User: The target is the N-terminal region of a Streptomyces bifunctional DNA primase/polymerase.

Target sequence: MPPGSIEVRTVAAGGWWDAVRAPLDLGVQALWHLGDDSGAVIRDGFGGRLYWMVPPGSAAGWDMPLVRVLGRGSHVVVPPVHRVMGPGLCWQIPPTREREWTDPSRLRAALRTALLSEASRTA

Starting nanobody, numbered sequentially along the chain: EVQLVESGGGLVQAGESLRLSCAASGSLSMYFMPGWYRQPPGKQREGVAAIFDNGTLAYAESVKGRFAISKANAKNTVYLQMNSLRPEDTAVYYCKVQNAYASYWGQGTQVTVSS

Predicted starting complex, target first:
Amino acid sequence: MPPGSIEVRTVAAGGWWDAVRAPLDLGVQALWHLGDDSGAVIRDGFGGRLYWMVPPGSAAGWDMPLVRVLGRGSHVVVPPVHRVMGPGLCWQIPPTREREWTDPSRLRAALRTALLSEASRTA
Amino acid sequence: EVQLVESGGGLVQAGESLRLSCAASGSLSMYFMPGWYRQPPGKQREGVAAIFDNGTLAYAESVKGRFAISKANAKNTVYLQMNSLRPEDTAVYYCKVQNAYASYWGQGTQVTVSS
């Protein structure tokens, strides 16, 4: 039984990283388009969202439906470092020394491709 | 360290069908986003189909309606049913799964579709 449920932390964005938030359905498609190029990703399974870590300020001015950039002034709920499974909050992809951030240009392109796919499905 | 072995490739004529299988050496429930990728001659590897944690499926636009991905967890196997094959589907097809830390690829199986 993992004790990690008591180690969830609220972390201010804008310091070490900003977060890019997408709904889970859109986000898993972006994750697929990124392939092995994704950096750290938090999954909020109950809230139905994915959060990518990006360099601070690097997603400023993004104007994509359903996608929200969380920078200075925002907070992100972060799972315990070793929680990589579960129905709720976990690391979809935990940070590593070599891949903490996702490249902003690659992430933006992946999200745009995912958005085009959702638009063609009608909703 | 899961190992993946693809099978079912071959030479077929346009319009025919093939079914690819990817047998995993370990439990597929330990991995997420099992999928199929392909590398056409002289081109970069591209995504073909994947199964997401929420049960939804993704397909490349070029294969929608013709290809179907599925898995059988009891057999630790991922499948790709390929119908109405076209010459442009000619490629080496790769199976991939991933966990939080790494992706694992098969060696690939050749699919060649002649006109």

All structures and binding outcomes here come from computation, not from experiment.

What do Tyr59→Val and Tyr101→Ile do to the starting nanobody?

Reply: The variant is a far poorer predicted binder, with no reliable placement on the target. In CDR2, Tyr59 only grazes target Trp32, while Tyr101 in CDR3 rests against target Val84 and Pro94. Losing that broad ring may matter more, but the substitutions come together. The start remains the running best.

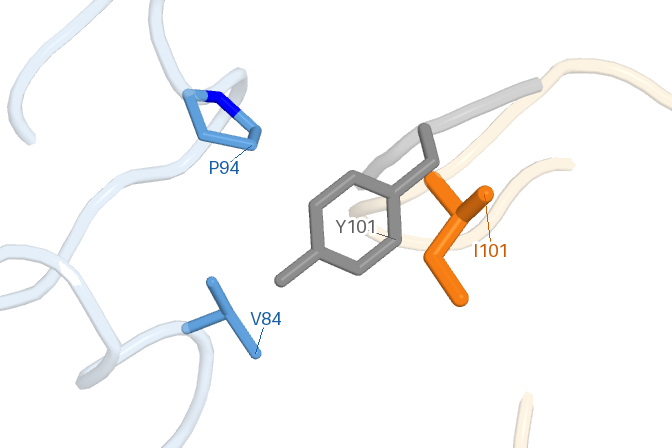
Tyr101→Ile beside target Val84 and Pro94, with the old side chain gray, the new one orange and target residues blue. In every panel, a dashed line is a polar contact in that particular model; a bond that most other predictions lack is treated as absent in the text.

User: What about Phe52→Trp with Ala100→Leu?

Reply: This pair underperforms badly in silico and has no convincing pose. In the start, Phe52 in CDR2 lies against target Val28, Gln29 and Trp32, and Ala100 in CDR3 against target Val84 and Pro94. Both replacements are larger, so crowding at either site is plausible.

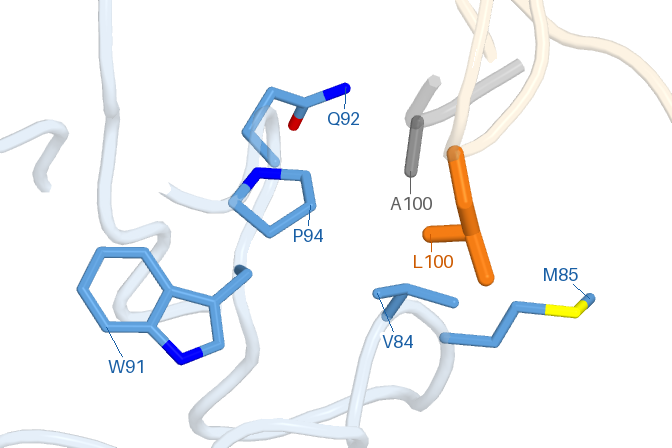
Ala100→Leu laid onto the earlier pose, near target Val84, Trp91 and Pro94.

User: And Met30→Leu with Thr56→Val?

Reply: The variant comes out ahead in the prediction and becomes the running best. Position 30 in CDR1 makes no lasting contact with either side chain. In CDR2, valine replaces threonine's hydroxyl with a methyl and gains packing against target Asp25 and Val28. That contact is the visible difference, though it need not be the cause.

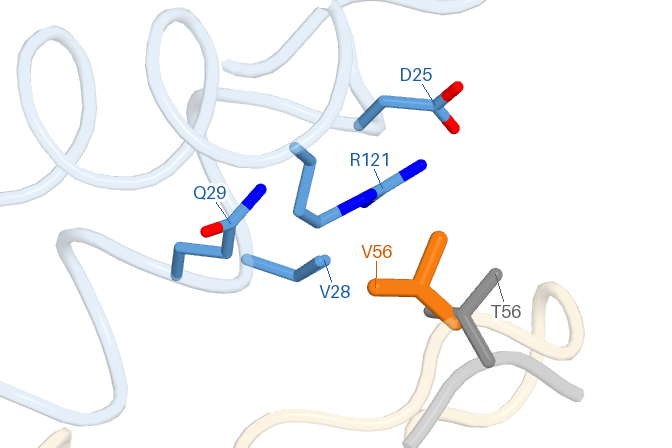
Thr56→Val near target Asp25, Val28 and Gln29.

User: What happens on adding Pro34→Leu and Ala58→Val?

Reply: They are predicted to stabilize the complex, and both carry forward into the running best. Val58 in CDR2 keeps alanine's contact with target Trp32 and also reaches Gln29, perhaps filling spare room along the helix. Position 34 in CDR1 stays off the target, but replacing proline could alter the backbone. Elsewhere, binder Asn54 gains target Val28, while binder Met33 loses target Trp32 and binder Ala100 loses target Pro94.

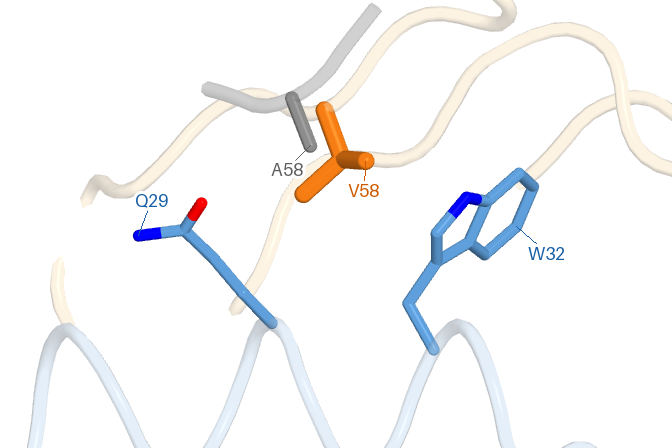
Ala58→Val beside target Gln29 and Trp32.

User: How do Ala50→Leu and Ser103→Thr fare?

Reply: They fall far behind the running best in the prediction. Leu50 in CDR2 still touches target Trp32, but binder Phe52 loses that ring and shifts toward target Leu24 and Gln92, suggesting that the added bulk displaces it. Two hydrogen bonds also go: CDR3 position 103 to target Asp36, and binder Asn54 to target Asp25.

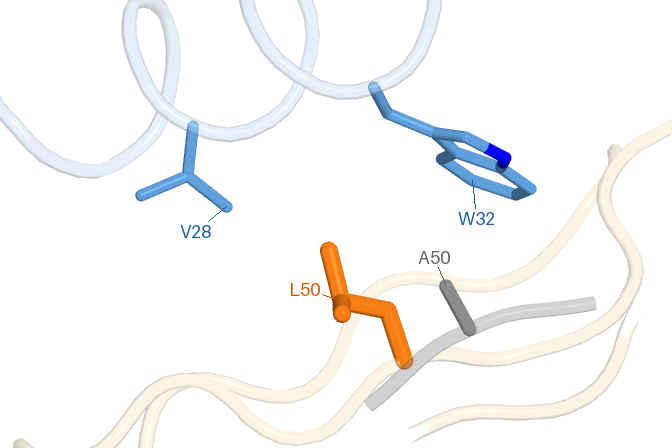
Ala50→Leu near target Val28 and Trp32.

User: What if Leu30→Met and Val56→Thr restore those original residues?

Reply: Predicted binding is about the same, so the running best keeps Leu30 and Val56. Position 30 remains out of contact. Thr56 now packs against target Val28 and hydrogen-bonds to Asp25, where valine simply packs against both. With Leu34 and Val58 present, either small branched residue seems to suit this partly polar site.

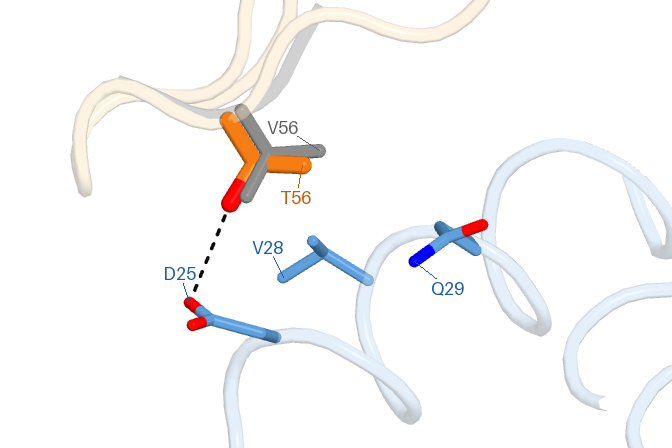
Val56→Thr near target Asp25, Val28 and Gln29.

User: What comes of Phe32→Tyr with Val58→Phe?

Reply: The result is a much poorer predicted binder. Binder Tyr32 in CDR1 meets target Gln92 as phenylalanine does, and Phe58 retains target Gln29 and Trp32. Only binder Asn54's contact with target Val28 disappears. A ring may be too large at 58, but the contacts explain little of the drop.

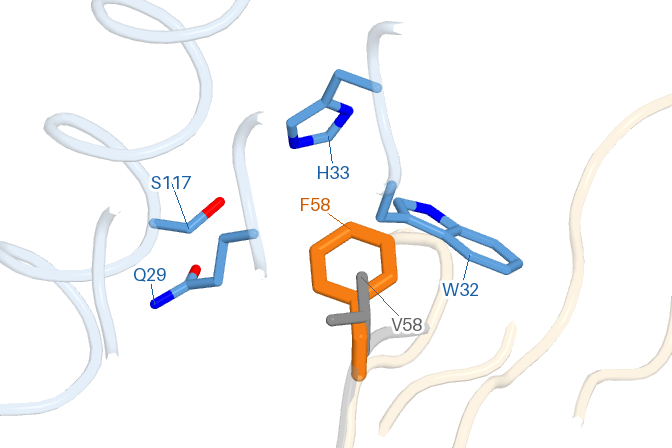
Val58→Phe near target Gln29, Trp32 and His33.

User: And Asn54→Arg with Ala100→Glu?

Reply: These are predicted to destabilize the complex severely, leaving no dependable pose. Asn54 in CDR2 hydrogen-bonds to target Asp25 and fits against Leu24 and Val28, while Ala100 touches target Val84. Arginine could in principle pair with Asp25 but may be too long, and glutamate brings bulk and charge beside a nonpolar residue.

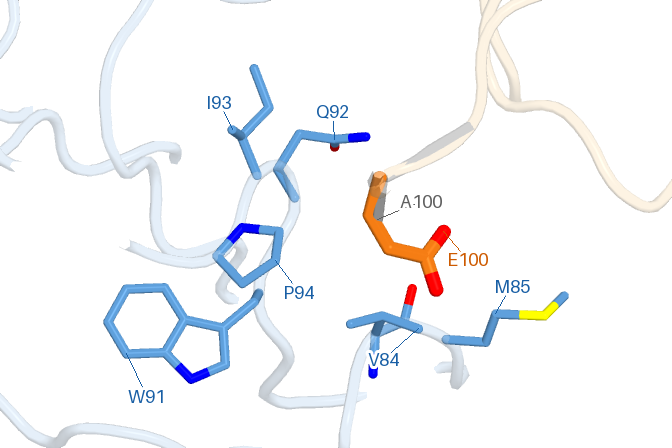
Ala100→Glu laid onto the earlier pose, near target Val84, Trp91 and Pro94.

User: How about Ala50→Tyr with Ser103→Asn?

Reply: In silico, the variant underperforms by a wide margin. Asn103 preserves the hydrogen bond to target Asp36, and Tyr50 contacts target Trp32. Yet binder Phe52 again loses that tryptophan, and binder Asn54 loses target Val28. The resemblance to the Leu50 variant suggests that position 50 has little spare room.

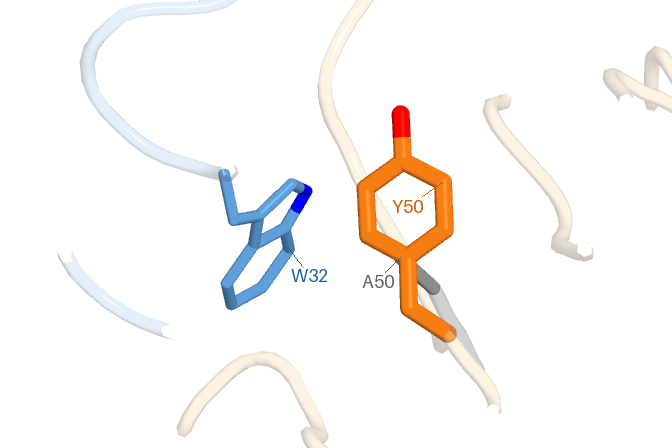
Ala50→Tyr beside target Trp32.

User: What do Ala50→Val and Val58→Thr give?

Reply: They give a poorer predicted binder, though the drop is milder than for the Leu50 and Tyr50 variants. Both residues still touch target Trp32, but Thr58 loses Gln29. Farther away, binder Lys96 and Ser103 both release target Asp36, and binder Lys64 approaches the like-charged target Arg121. Either substitution might shift how the nanobody sits.

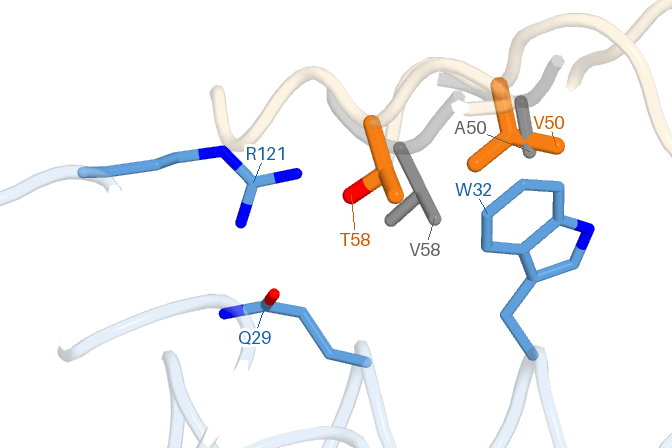
Val58→Thr and Ala50→Val near target Gln29, Trp32 and Arg121.

User: What is the effect of Val56→Ile with Ala100→Ser?

Reply: The pair comes out behind in the prediction. Ile56 keeps valine's contacts with target Asp25 and Val28, although binder Val58 loses target Gln29. Ser100 still touches target Val84 and adds hydrogen bonds to the backbone of Trp91 and Gln92. New bonds need not bring a net gain, since a buried hydroxyl gives up its bonds to water, but the cause here is unclear.

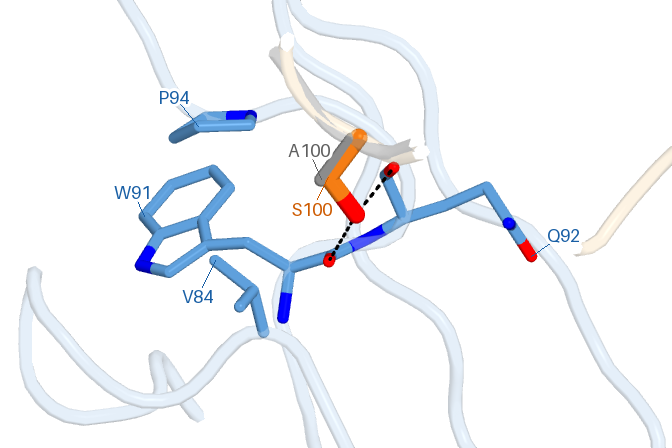
Ala100→Ser among target Val84, Trp91, Gln92 and Pro94.

User: And Gln98→Leu with Tyr101→Phe?

Reply: This variant underperforms heavily in silico, with no trustworthy pose. Gln98 in CDR3 only brushes target Gly35 and Asp36, a polar spot that may suit leucine poorly. Phe101 keeps the ring that meets target Val84 and Pro94 but lacks the hydroxyl. The earlier contacts do not reveal which change matters.

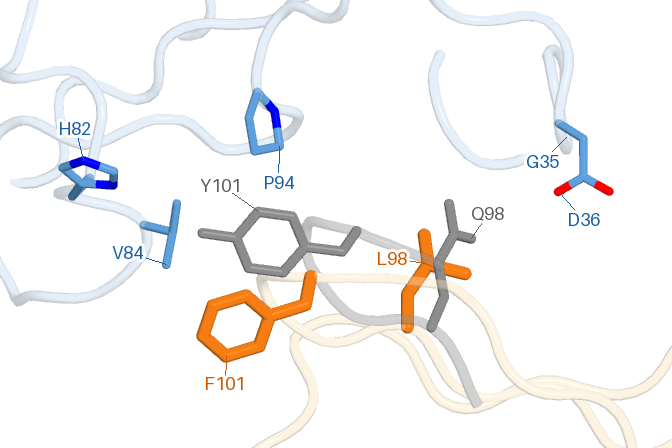
Tyr101→Phe and Gln98→Leu near target Gly35, Asp36, Val84 and Pro94.

User: What about Phe32→Trp with Val56→Thr?

Reply: The prediction puts it roughly level with the running best, which stays. Binder Trp32 extends beyond target Gln92 to Leu31 and Ile93 and hydrogen-bonds to the Gln92 backbone, while Thr56 bonds to target Asp25. Losses may offset those gains: binder Asn54, Val58 and Ser103 part from target Val28, Gln29 and Asp36, respectively.

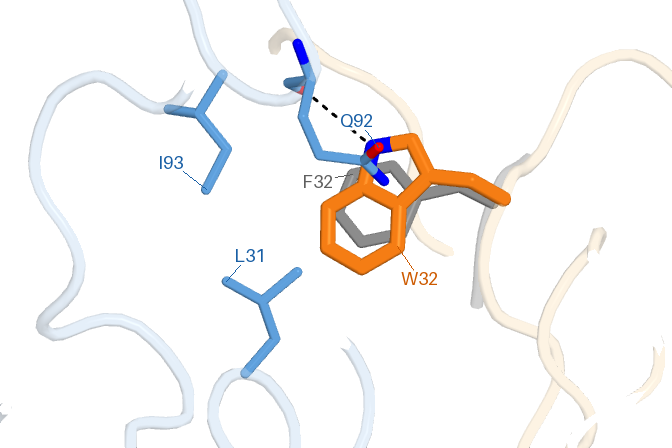
Phe32→Trp beside target Leu31, Gln92 and Ile93.

User: How does Ser29→Asp with Lys96→Asn compare?

Reply: It is predicted to destabilize the complex greatly. Position 29 in CDR1 only skims target Met85 either way. Lys96 in CDR3 forms a salt bridge with target Asp36, whereas the shorter, neutral asparagine makes no lasting contact. Binder Ser103 loses its bond to Asp36 too, so leaving this acid without those partners is the likeliest explanation.

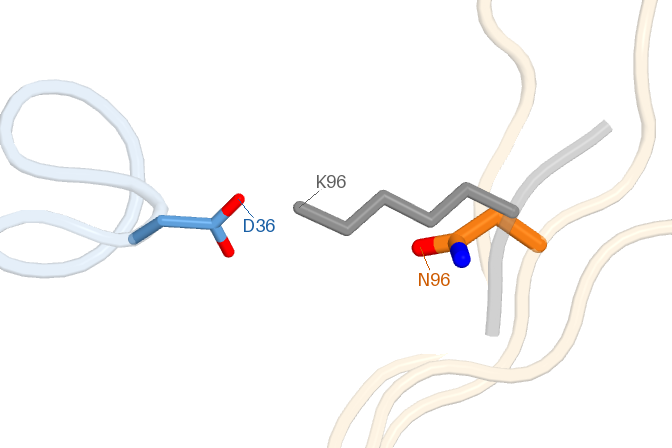
Lys96→Asn near target Asp36.

User: What happens with Asn54→Arg and Ala100→Phe?

Reply: The variant lands far behind in the prediction, without a credible pose. Asparagine's fit against target Leu24, Asp25 and Val28 is given up, and a large ring replaces the methyl beside target Val84. Arg54 appears only alongside larger residues at 100, so its own effect remains uncertain.

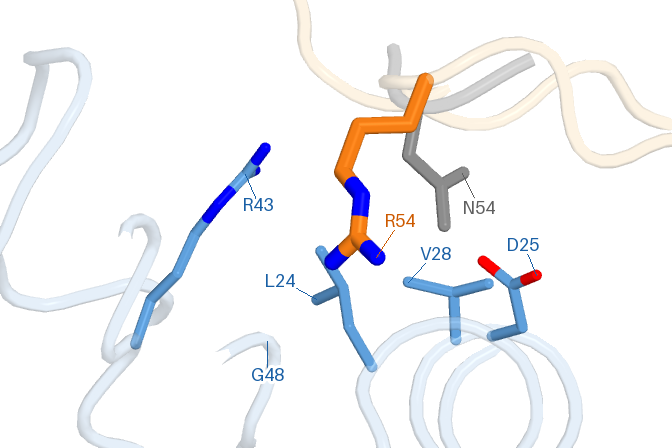
Asn54→Arg laid onto the earlier pose, near target Leu24, Asp25, Val28 and Arg43.

User: And Phe32→Trp with Gln98→Arg?

Reply: This variant outperforms the running best in silico and takes its place. Binder Trp32 again packs against target Leu31, Gln92 and Ile93, bonding to the Gln92 backbone. Where glutamine only brushes the target, Arg98 forms a salt bridge with Asp36 and a hydrogen bond to the Gly35 backbone. Since the tryptophan paired with Thr56 only ties, arginine plausibly drives the gain, though it is never tested alone.

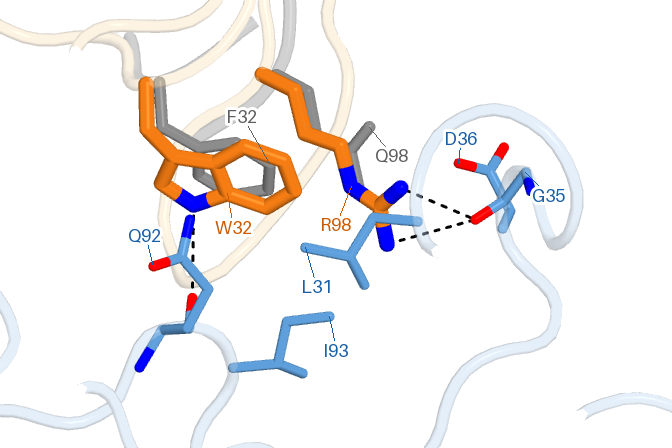
Phe32→Trp and Gln98→Arg with target Leu31, Gly35, Asp36, Gln92 and Ile93.

User: Which design is best overall?

Reply: That last variant is a far better predicted binder than the start, with a confidently modelled interface. It carries Met30→Leu, Phe32→Trp, Pro34→Leu, Thr56→Val, Ala58→Val and Gln98→Arg.

Final sequence: EVQLVESGGGLVQAGESLRLSCAASGSLSLYWMLGWYRQPPGKQREGVAAIFDNGVLVYAESVKGRFAISKANAKNTVYLQMNSLRPEDTAVYYCKVRNAYASYWGQGTQVTVSS

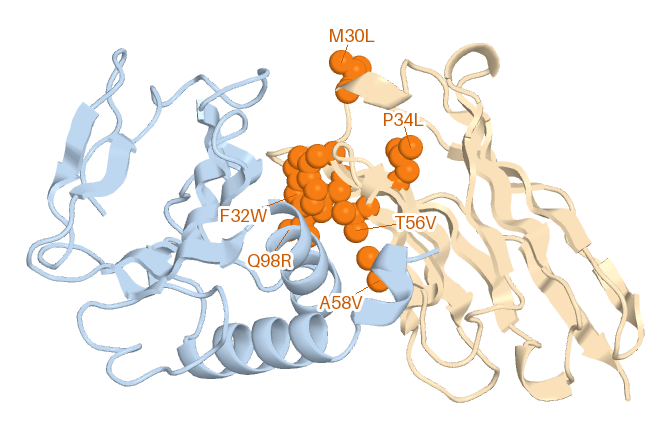
The final complex, with the target pale blue, the binder pale orange and side chains that differ from the start as orange spheres.

User: What does this target want from a binder?

Reply: The predictions favor close, uncrowded packing along the target helix bearing Val28 and Trp32. Binder Tyr37, Ala50, Phe52 and Val58 surround that tryptophan, with alanine preferred at 50 and a compact nonpolar residue at 58. Near target Asp25, they favor binder Asn54 as a hydrogen-bond donor and valine or threonine at 56. Binder Asp53 adds a salt bridge to target Arg43.

Around target Asp36, they favor positive charges and hydrogen-bond donors, supplied by binder Lys96, Arg98 and Ser103. Binder Trp32 suits target Leu31, Gln92 and Ile93, while a small Ala100 and an aromatic Tyr101 cover target Val84, with the tyrosine also reaching Pro94.

Because every variant changes two residues, the cautions are inferences. The predictions argue against enlarging binder positions 50 or 100, placing a ring at 58, replacing Asn54 or Tyr101, and removing the positive charge at 96.